The starting design was a 67-residue minibinder with three helices, set against a fatty acid-binding protein-like target from oysters (Ostreidae). Every structure and binding outcome here was computed, not measured.

Target sequence: MAAFVGTWEDTGERENFEEFAKAMGQTPETTEMFRKVRNTLRYTVDGDTWTMCLTSSAQPGKEKVYTYRIGQEMKDTALDGKEIKNVITKVSENEMREEMKVKTDDSWTDYKLTRKVDGDTMTTTVSAFGQTMITKQRRK

Starting binder: GYSLRKLTKEEFDDLIKEAAKVAASEDYDQELFVEIFDVLAYNASKYMSSQVLFVFFGSLSFALLNN

Modelled complex:
């Protein structure tokens, strides 16, 4: 999966963004606010250990770092204190899958993500709530 | 600029609307957007669910930290 290593900038391309947000229960104002947010991903690997560093145009100078092994569950805590679980698996040398669970009051919401690299373009899909949205990233 | 303080729900929702107007502006002022967003992020654990943060921080990730 060496094709993922490097820095990836959000192109701002969005497919099905508004319908996905509506299905999640978001207001038009919240949806509009987030339309301008651009995230940057930086993937590195050392042996079997992956690191993904996330930064955002909305919060310059701040970063979130995720350290994981393919196929092993990682856990985190969201800003609202709720539990998050994620398992990242290899589909091919150019495609990975994320199976993410986010704790809500008494249950879990499942998100399925795919990331596929084709040269200098990454395509990310997010599926939940009976909807799928698509974003794209460009190698920097 | 905007100060980091705890907001009421009404103040938070009004600030969301303000951020949305800045984001929709033809002459996008990113510095202003960042100032507003800092206040929103400071209050997000009280008023914004982790699902919102996942979706809108690029489907990539868990929520951004409040560093």
């Amino acid at each position: 999966m060496a094709a993922f290593v490097g820095t990836w900038e959000d192109t701002g391309e969005r497919e099905n963004f508004e319908e996905f947000a509506k299905a999640m229960g978001q207001t038009p104002e919240t949806t509009e606010m987030f339309r301008k947010v651009r995230n940057t991903l930086r993937y590195t690997v050392d042996g079997d250990t992956w690191t993904m560093c996330l930064t955002s145009s909305a919060q310059p100078g701040k970063e979130k770092v995720y350290t994981y092994r393919i196929g092993q569950e990682m856990k985190d805590t969201a800003l609202d204190g709720k539990e998050i679980k994620n398992v990242i698996t290899k589909v091919s040398e150019n495609e990975m899958r994320e199976e993410m669970k986010v704790k809500t009051d008494d249950s879990w919401t499942d998100y399925k993500l795919t990331r596929k690299v084709d040269g200098d373009t990454m395509t990310t899909t997010v599926s939940a709530f009976g909807q799928t949205m698509i974003t794209k990233q460009r190698r920097k | 600029g905007y100060s980091l303080r705890k907001l009421t729900k009404e103040e938070f929702d009004d600030l969301i609307k303000e951020a949305a107007k800045v984001a929709a502006s033809e002459d996008y002022d990113q510095e202003l957007f960042v100032e507003i967003f800092d206040v929103l992020a400071y209050n997000a654990s009280k008023y914004m669910s982790s699902q919102v943060l996942f979706v809108f921080f690029g489907s990539l990730s868990f929520a951004l930290l409040n560093n």

The binder's first helix lay along a target helix, with I16, A19, A20, A23 and A24 covering the target's E29, E32, M33 and K36. From the second helix, F33 and L40 also met target M33, while V34 and F37 reached the target loop from A58 to P60. The third helix sat among largely hydrophobic side chains: F54 against target M100, V55 against target F20, M24 and M133, and F56 in a pocket that included target F17, A21 and F34. A loop formed the binder's tail. Each design added substitutions to the best binder so far, called the baseline.

Once F37Q/F56H was in the sequence, predicted affinity was far lower. Both phenylalanines had rested against target F34, one from the second helix and one from the third. The variant could not be placed reliably, so its contacts are unknown. Putting polar side chains in place of two hydrophobic rings probably undermined the packing, though their separate costs are unclear.

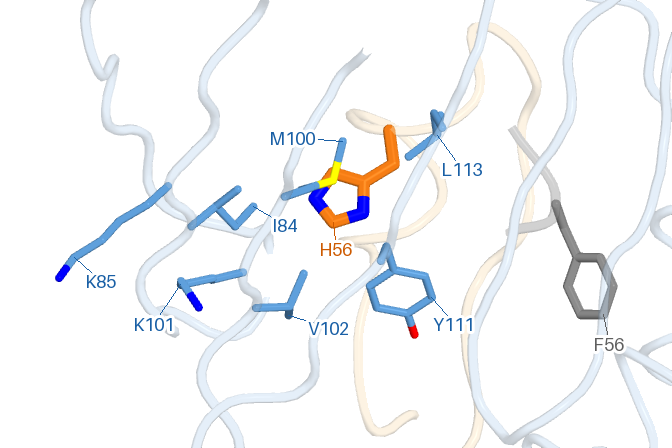
F56H, with the variant laid onto the earlier pose near target M100, V102 and Y111; the old side chain is gray, the new one orange and target residues blue. Dashes in these pictures mark polar contacts in a single prediction; some don't hold up in repeat predictions, and the text doesn't count them.

With S45P/F62E, modeled binding stayed about where it was. Proline in the second helix touched target L79, as serine had. In the tail, F62 had leaned on target I84, whereas glutamate only grazed target L79. That aromatic contact may have mattered little, but the baseline stayed unchanged.

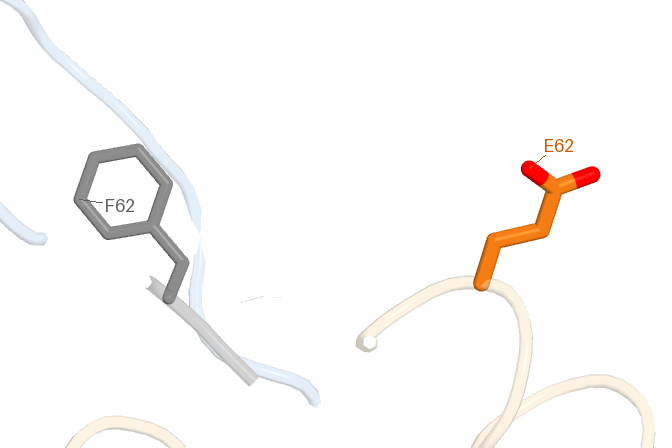
F62E, with the old binder laid onto the new pose and no target residue close enough to draw.

In the V34A/V52S variant, the predicted interaction was weaker than in the baseline. Alanine in the second helix kept target P60 but lost A58, and serine in the third only brushed target Q26, where valine had been seated. The binder also shifted. Trimming two branched side chains plausibly loosened the fit.

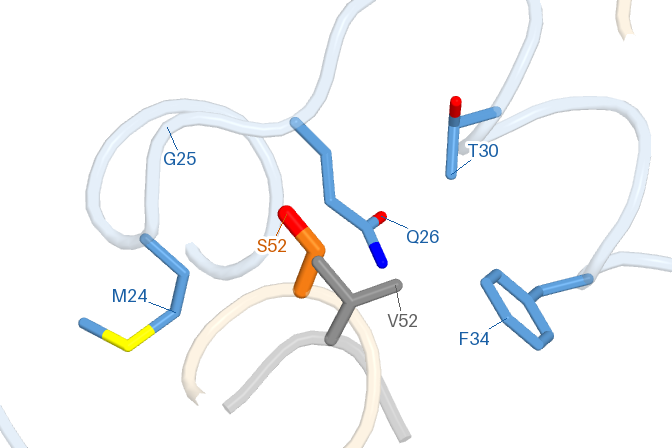
V52S beside target M24, G25 and Q26.

A24N/Q51I had essentially no effect on computed binding. Asparagine turned a first-helix packing contact with target E32 into a hydrogen bond. In the third helix, Q51 had touched target T104 and Y111 and hydrogen-bonded to T109, while isoleucine found no lasting partner in a shifted pose. Gains and losses may have canceled, and neither substitution was kept.

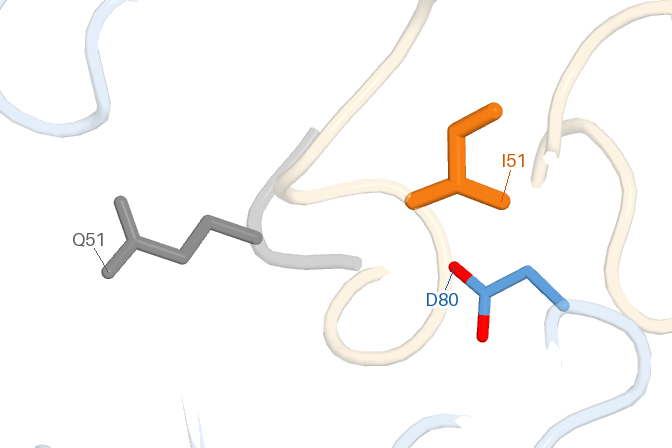
Q51I near target D80, with the old binder laid onto the new pose.

For Q51S/L60K, the predicted verdict was beneficial. The short serine hydrogen-bonded to target Y111, replacing glutamine's bond to target T109. In the tail, L60 had hardly reached the target, whereas lysine lay against target Y66 and N86. Its flexible stem and charged tip may suit that partly aromatic, partly polar patch. Either substitution could explain the gain, and both entered the baseline.

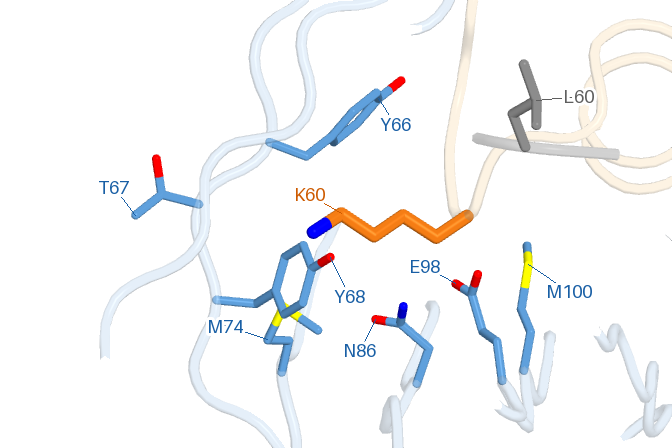
L60K near target Y66, N86 and E98, with the old binder laid onto the new pose.

S51E/G58Y was expected to leave the binder less able to bind. Glutamate traded the hydrogen bond with target Y111 for a salt bridge to target K82. Tyrosine replaced a tail glycine that had no stable contact, and hydrogen-bonded to target N86 and E98. However, the binder moved and its first helix lost contacts with target E29 and T30, which may have outweighed the new bonds.

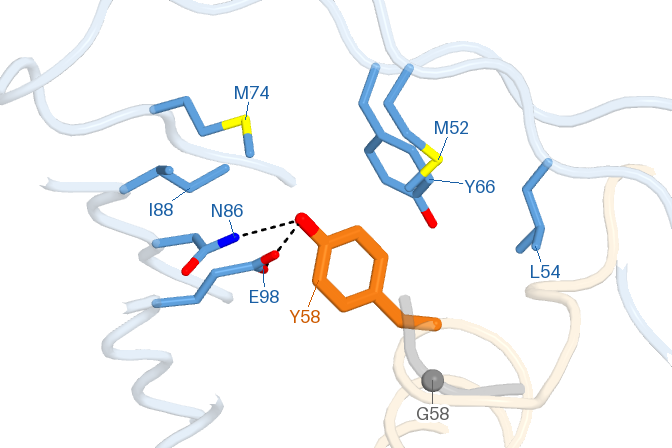
G58Y among target Y66, N86 and E98.

Once A20G/F56Y was introduced, predicted affinity fell sharply, and no dependable pose emerged. Binder A20 had sat against target E29, and F56 against target F17, A21 and F34. Glycine tends to destabilize helices, and a tyrosine hydroxyl is costly to bury among hydrophobic groups, so either could have contributed.

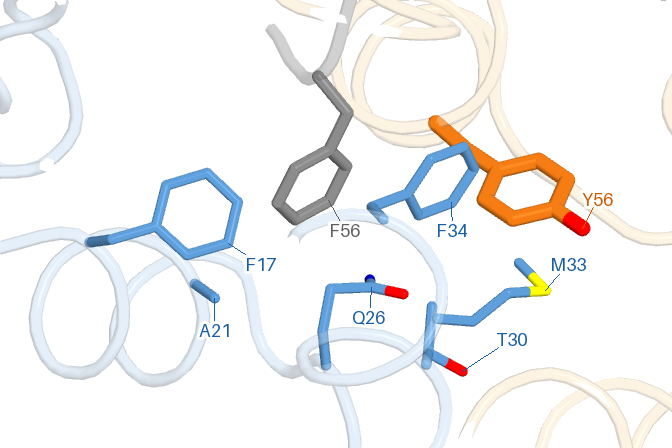
F56Y, with the variant laid onto the earlier pose near target F17, A21 and F34.

Making L40I/L65S sent modeled binding up. Isoleucine preserved the second helix's hydrophobic contact with target M33. In the tail, L65 had made backbone hydrogen bonds to target Q59 and K62, while serine merely skimmed target K64. These contacts do not explain the improvement. Both substitutions were carried forward.

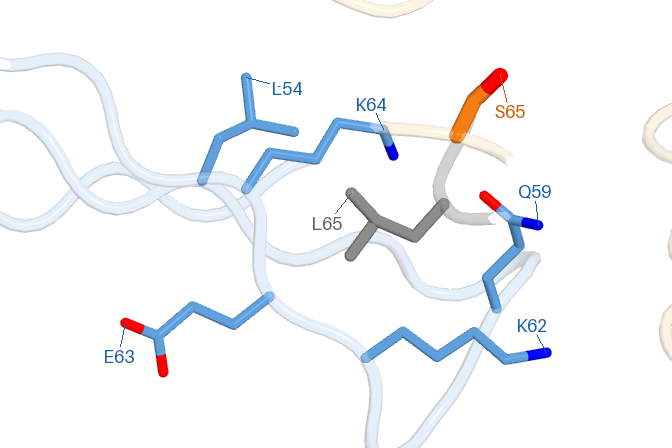
L65S near target Q59, K62 and K64.

In the A23W/V55W variant, binding was predicted to be much weaker than in the baseline. Binder A23 had met target K36, and V55 had nestled among target F20, M24, Y111 and V126. The variant had no trustworthy placement, suggesting that one or both sites lacked room for tryptophan's double ring.

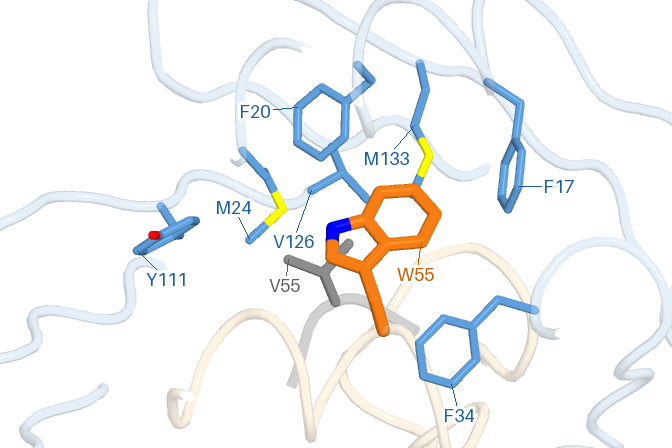
V55W, with the variant laid onto the earlier pose near target F20, M24, Y111 and V126.

F54H/G58A was computed to be unfavorable. Binder F54 had pressed against target E98 and M100, but the more polar histidine scarcely reached the methionine. Alanine in the tail gained a backbone hydrogen bond to target R115, and binder K60 formed a salt bridge with target E98. Those additions apparently did not repay the lost packing, although removing glycine's flexibility may also have hurt.

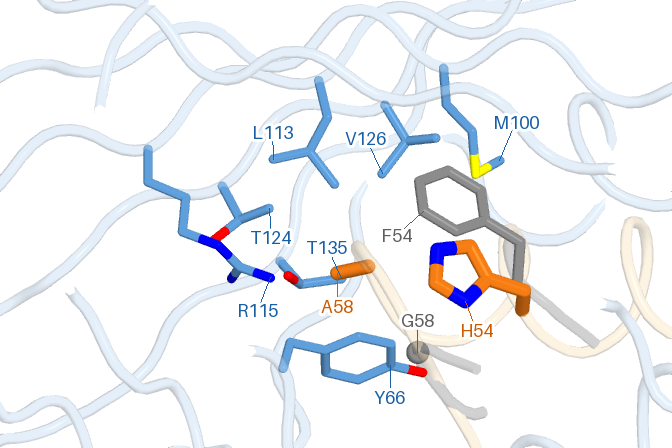
F54H and G58A with target Y66, M100 and R115.

The modeled verdict on F56Y/S61D was detrimental. Tyrosine kept target F17, M24 and F34 and gained hydrogen bonds to target Q26 and, through the backbone, N39, but it lost target A21. In the tail, S61 had lightly touched target D76. Aspartate gained contacts with target A78 and L79 but put a negative charge beside that acid. Repulsion, a poorer fit for the ring, or both could account for the decline.

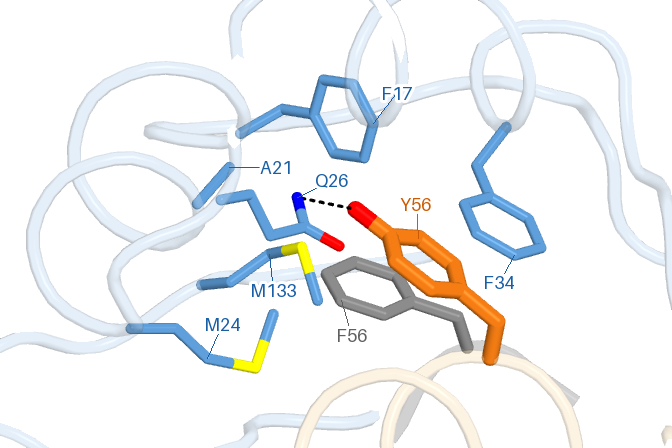
F56Y among target F17, A21, M24, Q26 and F34.

I16R/A24F was predicted to leave the binder far less able to hold the target. On the first helix, I16 had covered target E29, T30 and M33, and A24 had touched target E32. No reliable pose remained to inspect. Arginine might seem a good partner for the nearby glutamates, but the larger side chains probably disrupted the close fit between helices.

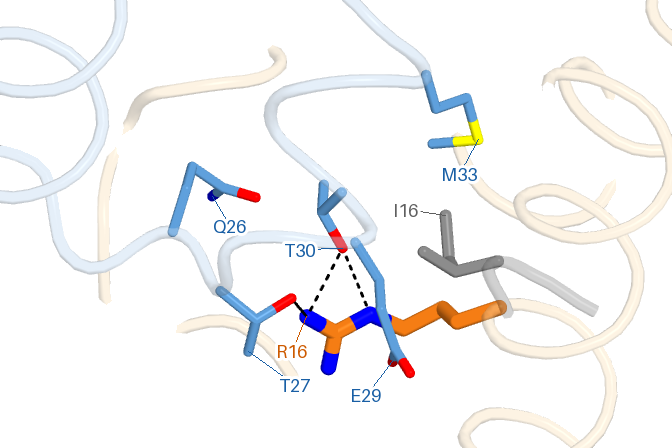
I16R near target E29, T30 and M33.

With I40T/V55I in the sequence, computed affinity was far lower. The smaller, polar threonine nearly lost target M33, against which I40 had rested. As the pose shifted, binder residue 55 left target F20, M24 and V126 for A78 and V102, keeping only Y111. Even one extra carbon may be too much for valine's pocket, though the threonine could share the blame.

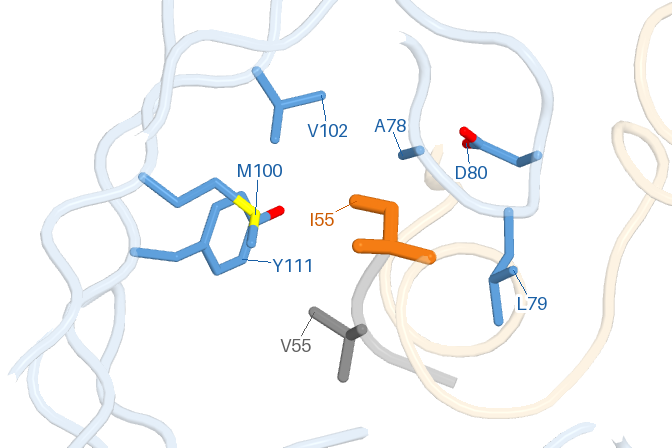
V55I near target A78, V102 and Y111, with the old binder laid onto the new pose.

Making F37W/V55E drove predicted binding down steeply. Tryptophan retained all of phenylalanine's partners and added target V37. Glutamate, however, lost valine's hydrophobic contacts and made only a backbone hydrogen bond to target N39. The binder moved, and its S51 lost the bond to target Y111. Charge at a hydrophobic site seems the likelier cause, although it was not tested alone.

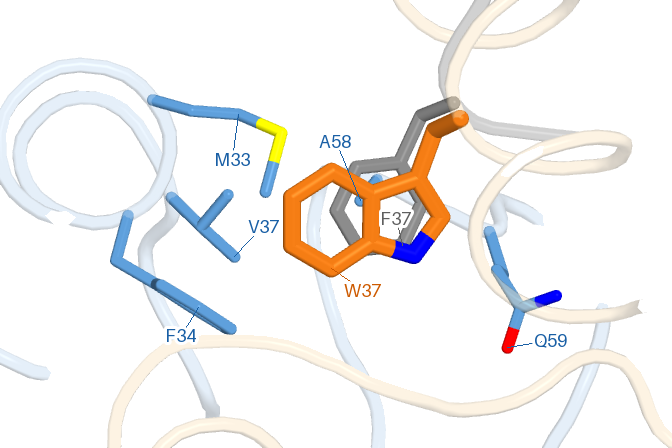
F37W with target M33, F34, V37, A58 and Q59.

In the A20W/S45Y variant, the modeled interaction was much weaker than in the baseline. Tryptophan still met target E29 and E32, as alanine had, but the pose changed and binder K17 and A24 lost their contacts with those glutamates. Tyrosine gave up serine's contact with target L79 and only glanced off target D80. The added bulk may have pried the surfaces apart.

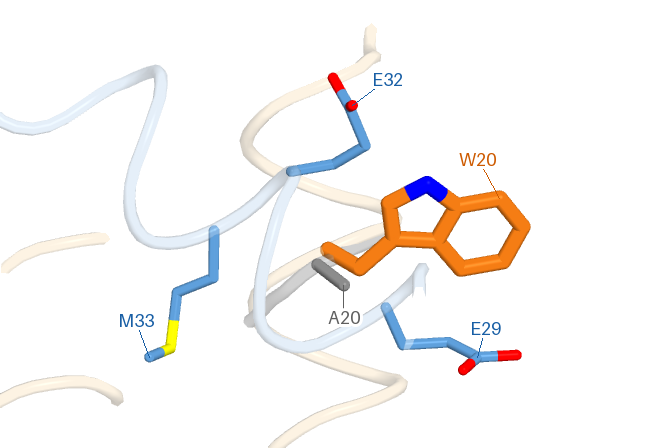
A20W beside target E29, E32 and M33.

S45P/S51Q was predicted to be favorable, and both substitutions were kept. Proline touched target L79 more lightly than serine had, and the restored glutamine lay against target V102 instead of hydrogen-bonding to Y111. Elsewhere, binder F56 gained target F20, while binder I16 lost target M33. Better seating of the ring is a possible reason, but the contacts give no clear explanation.

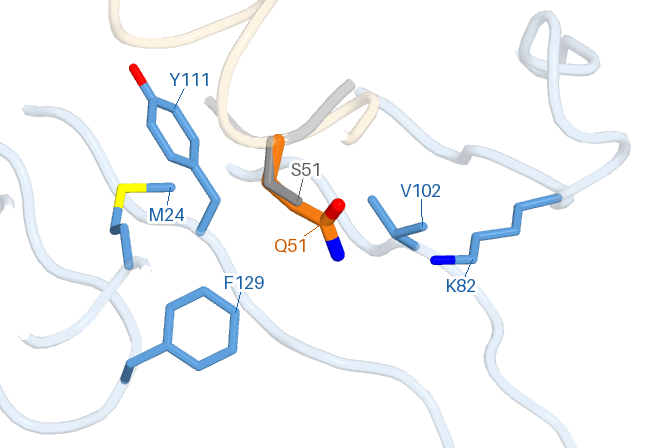
S51Q near target K82, V102 and Y111.

That design was the best overall, with a confidently modeled interface and far better predicted binding than the start. With position 51 back to glutamine, its net substitutions were L40I/S45P/L60K/L65S.

Final binder: GYSLRKLTKEEFDDLIKEAAKVAASEDYDQELFVEIFDVIAYNAPKYMSSQVLFVFFGSKSFALSNN

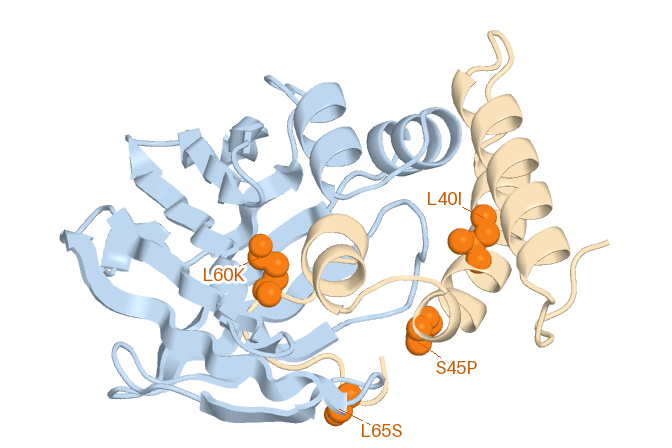
The whole final complex, with the target pale blue, the binder pale orange and side chains that differ from the start as orange spheres.

For this target, the predictions favor a closely fitted hydrophobic third helix: valine at binder position 55 against target F20, M24 and Y111, phenylalanine at 56 among target F17, F20, A21, M24 and F34, and phenylalanine at 54 on target M100. They also favor hydrophobic cover for target M33 from binder A19, F33, F37 and I40, and a compact first-helix face, with binder I16 and A20 against target E29 and binder A23 against target K36. The edges of the interface allowed more variety, with the best binder carrying proline at 45, glutamine at 51, serine at 65 and lysine at 60 beside target Y66.

Because substitutions came in pairs, these preferences for single positions remain inferences. The predictions argue against extra bulk or charge at binder position 55, more polar rings at 54 and 56, large side chains at 16, 20 and 23, and an acid next to target D76. They favor preserving the snug packing first, since new hydrogen bonds and salt bridges repeatedly failed to rescue designs that disturbed it.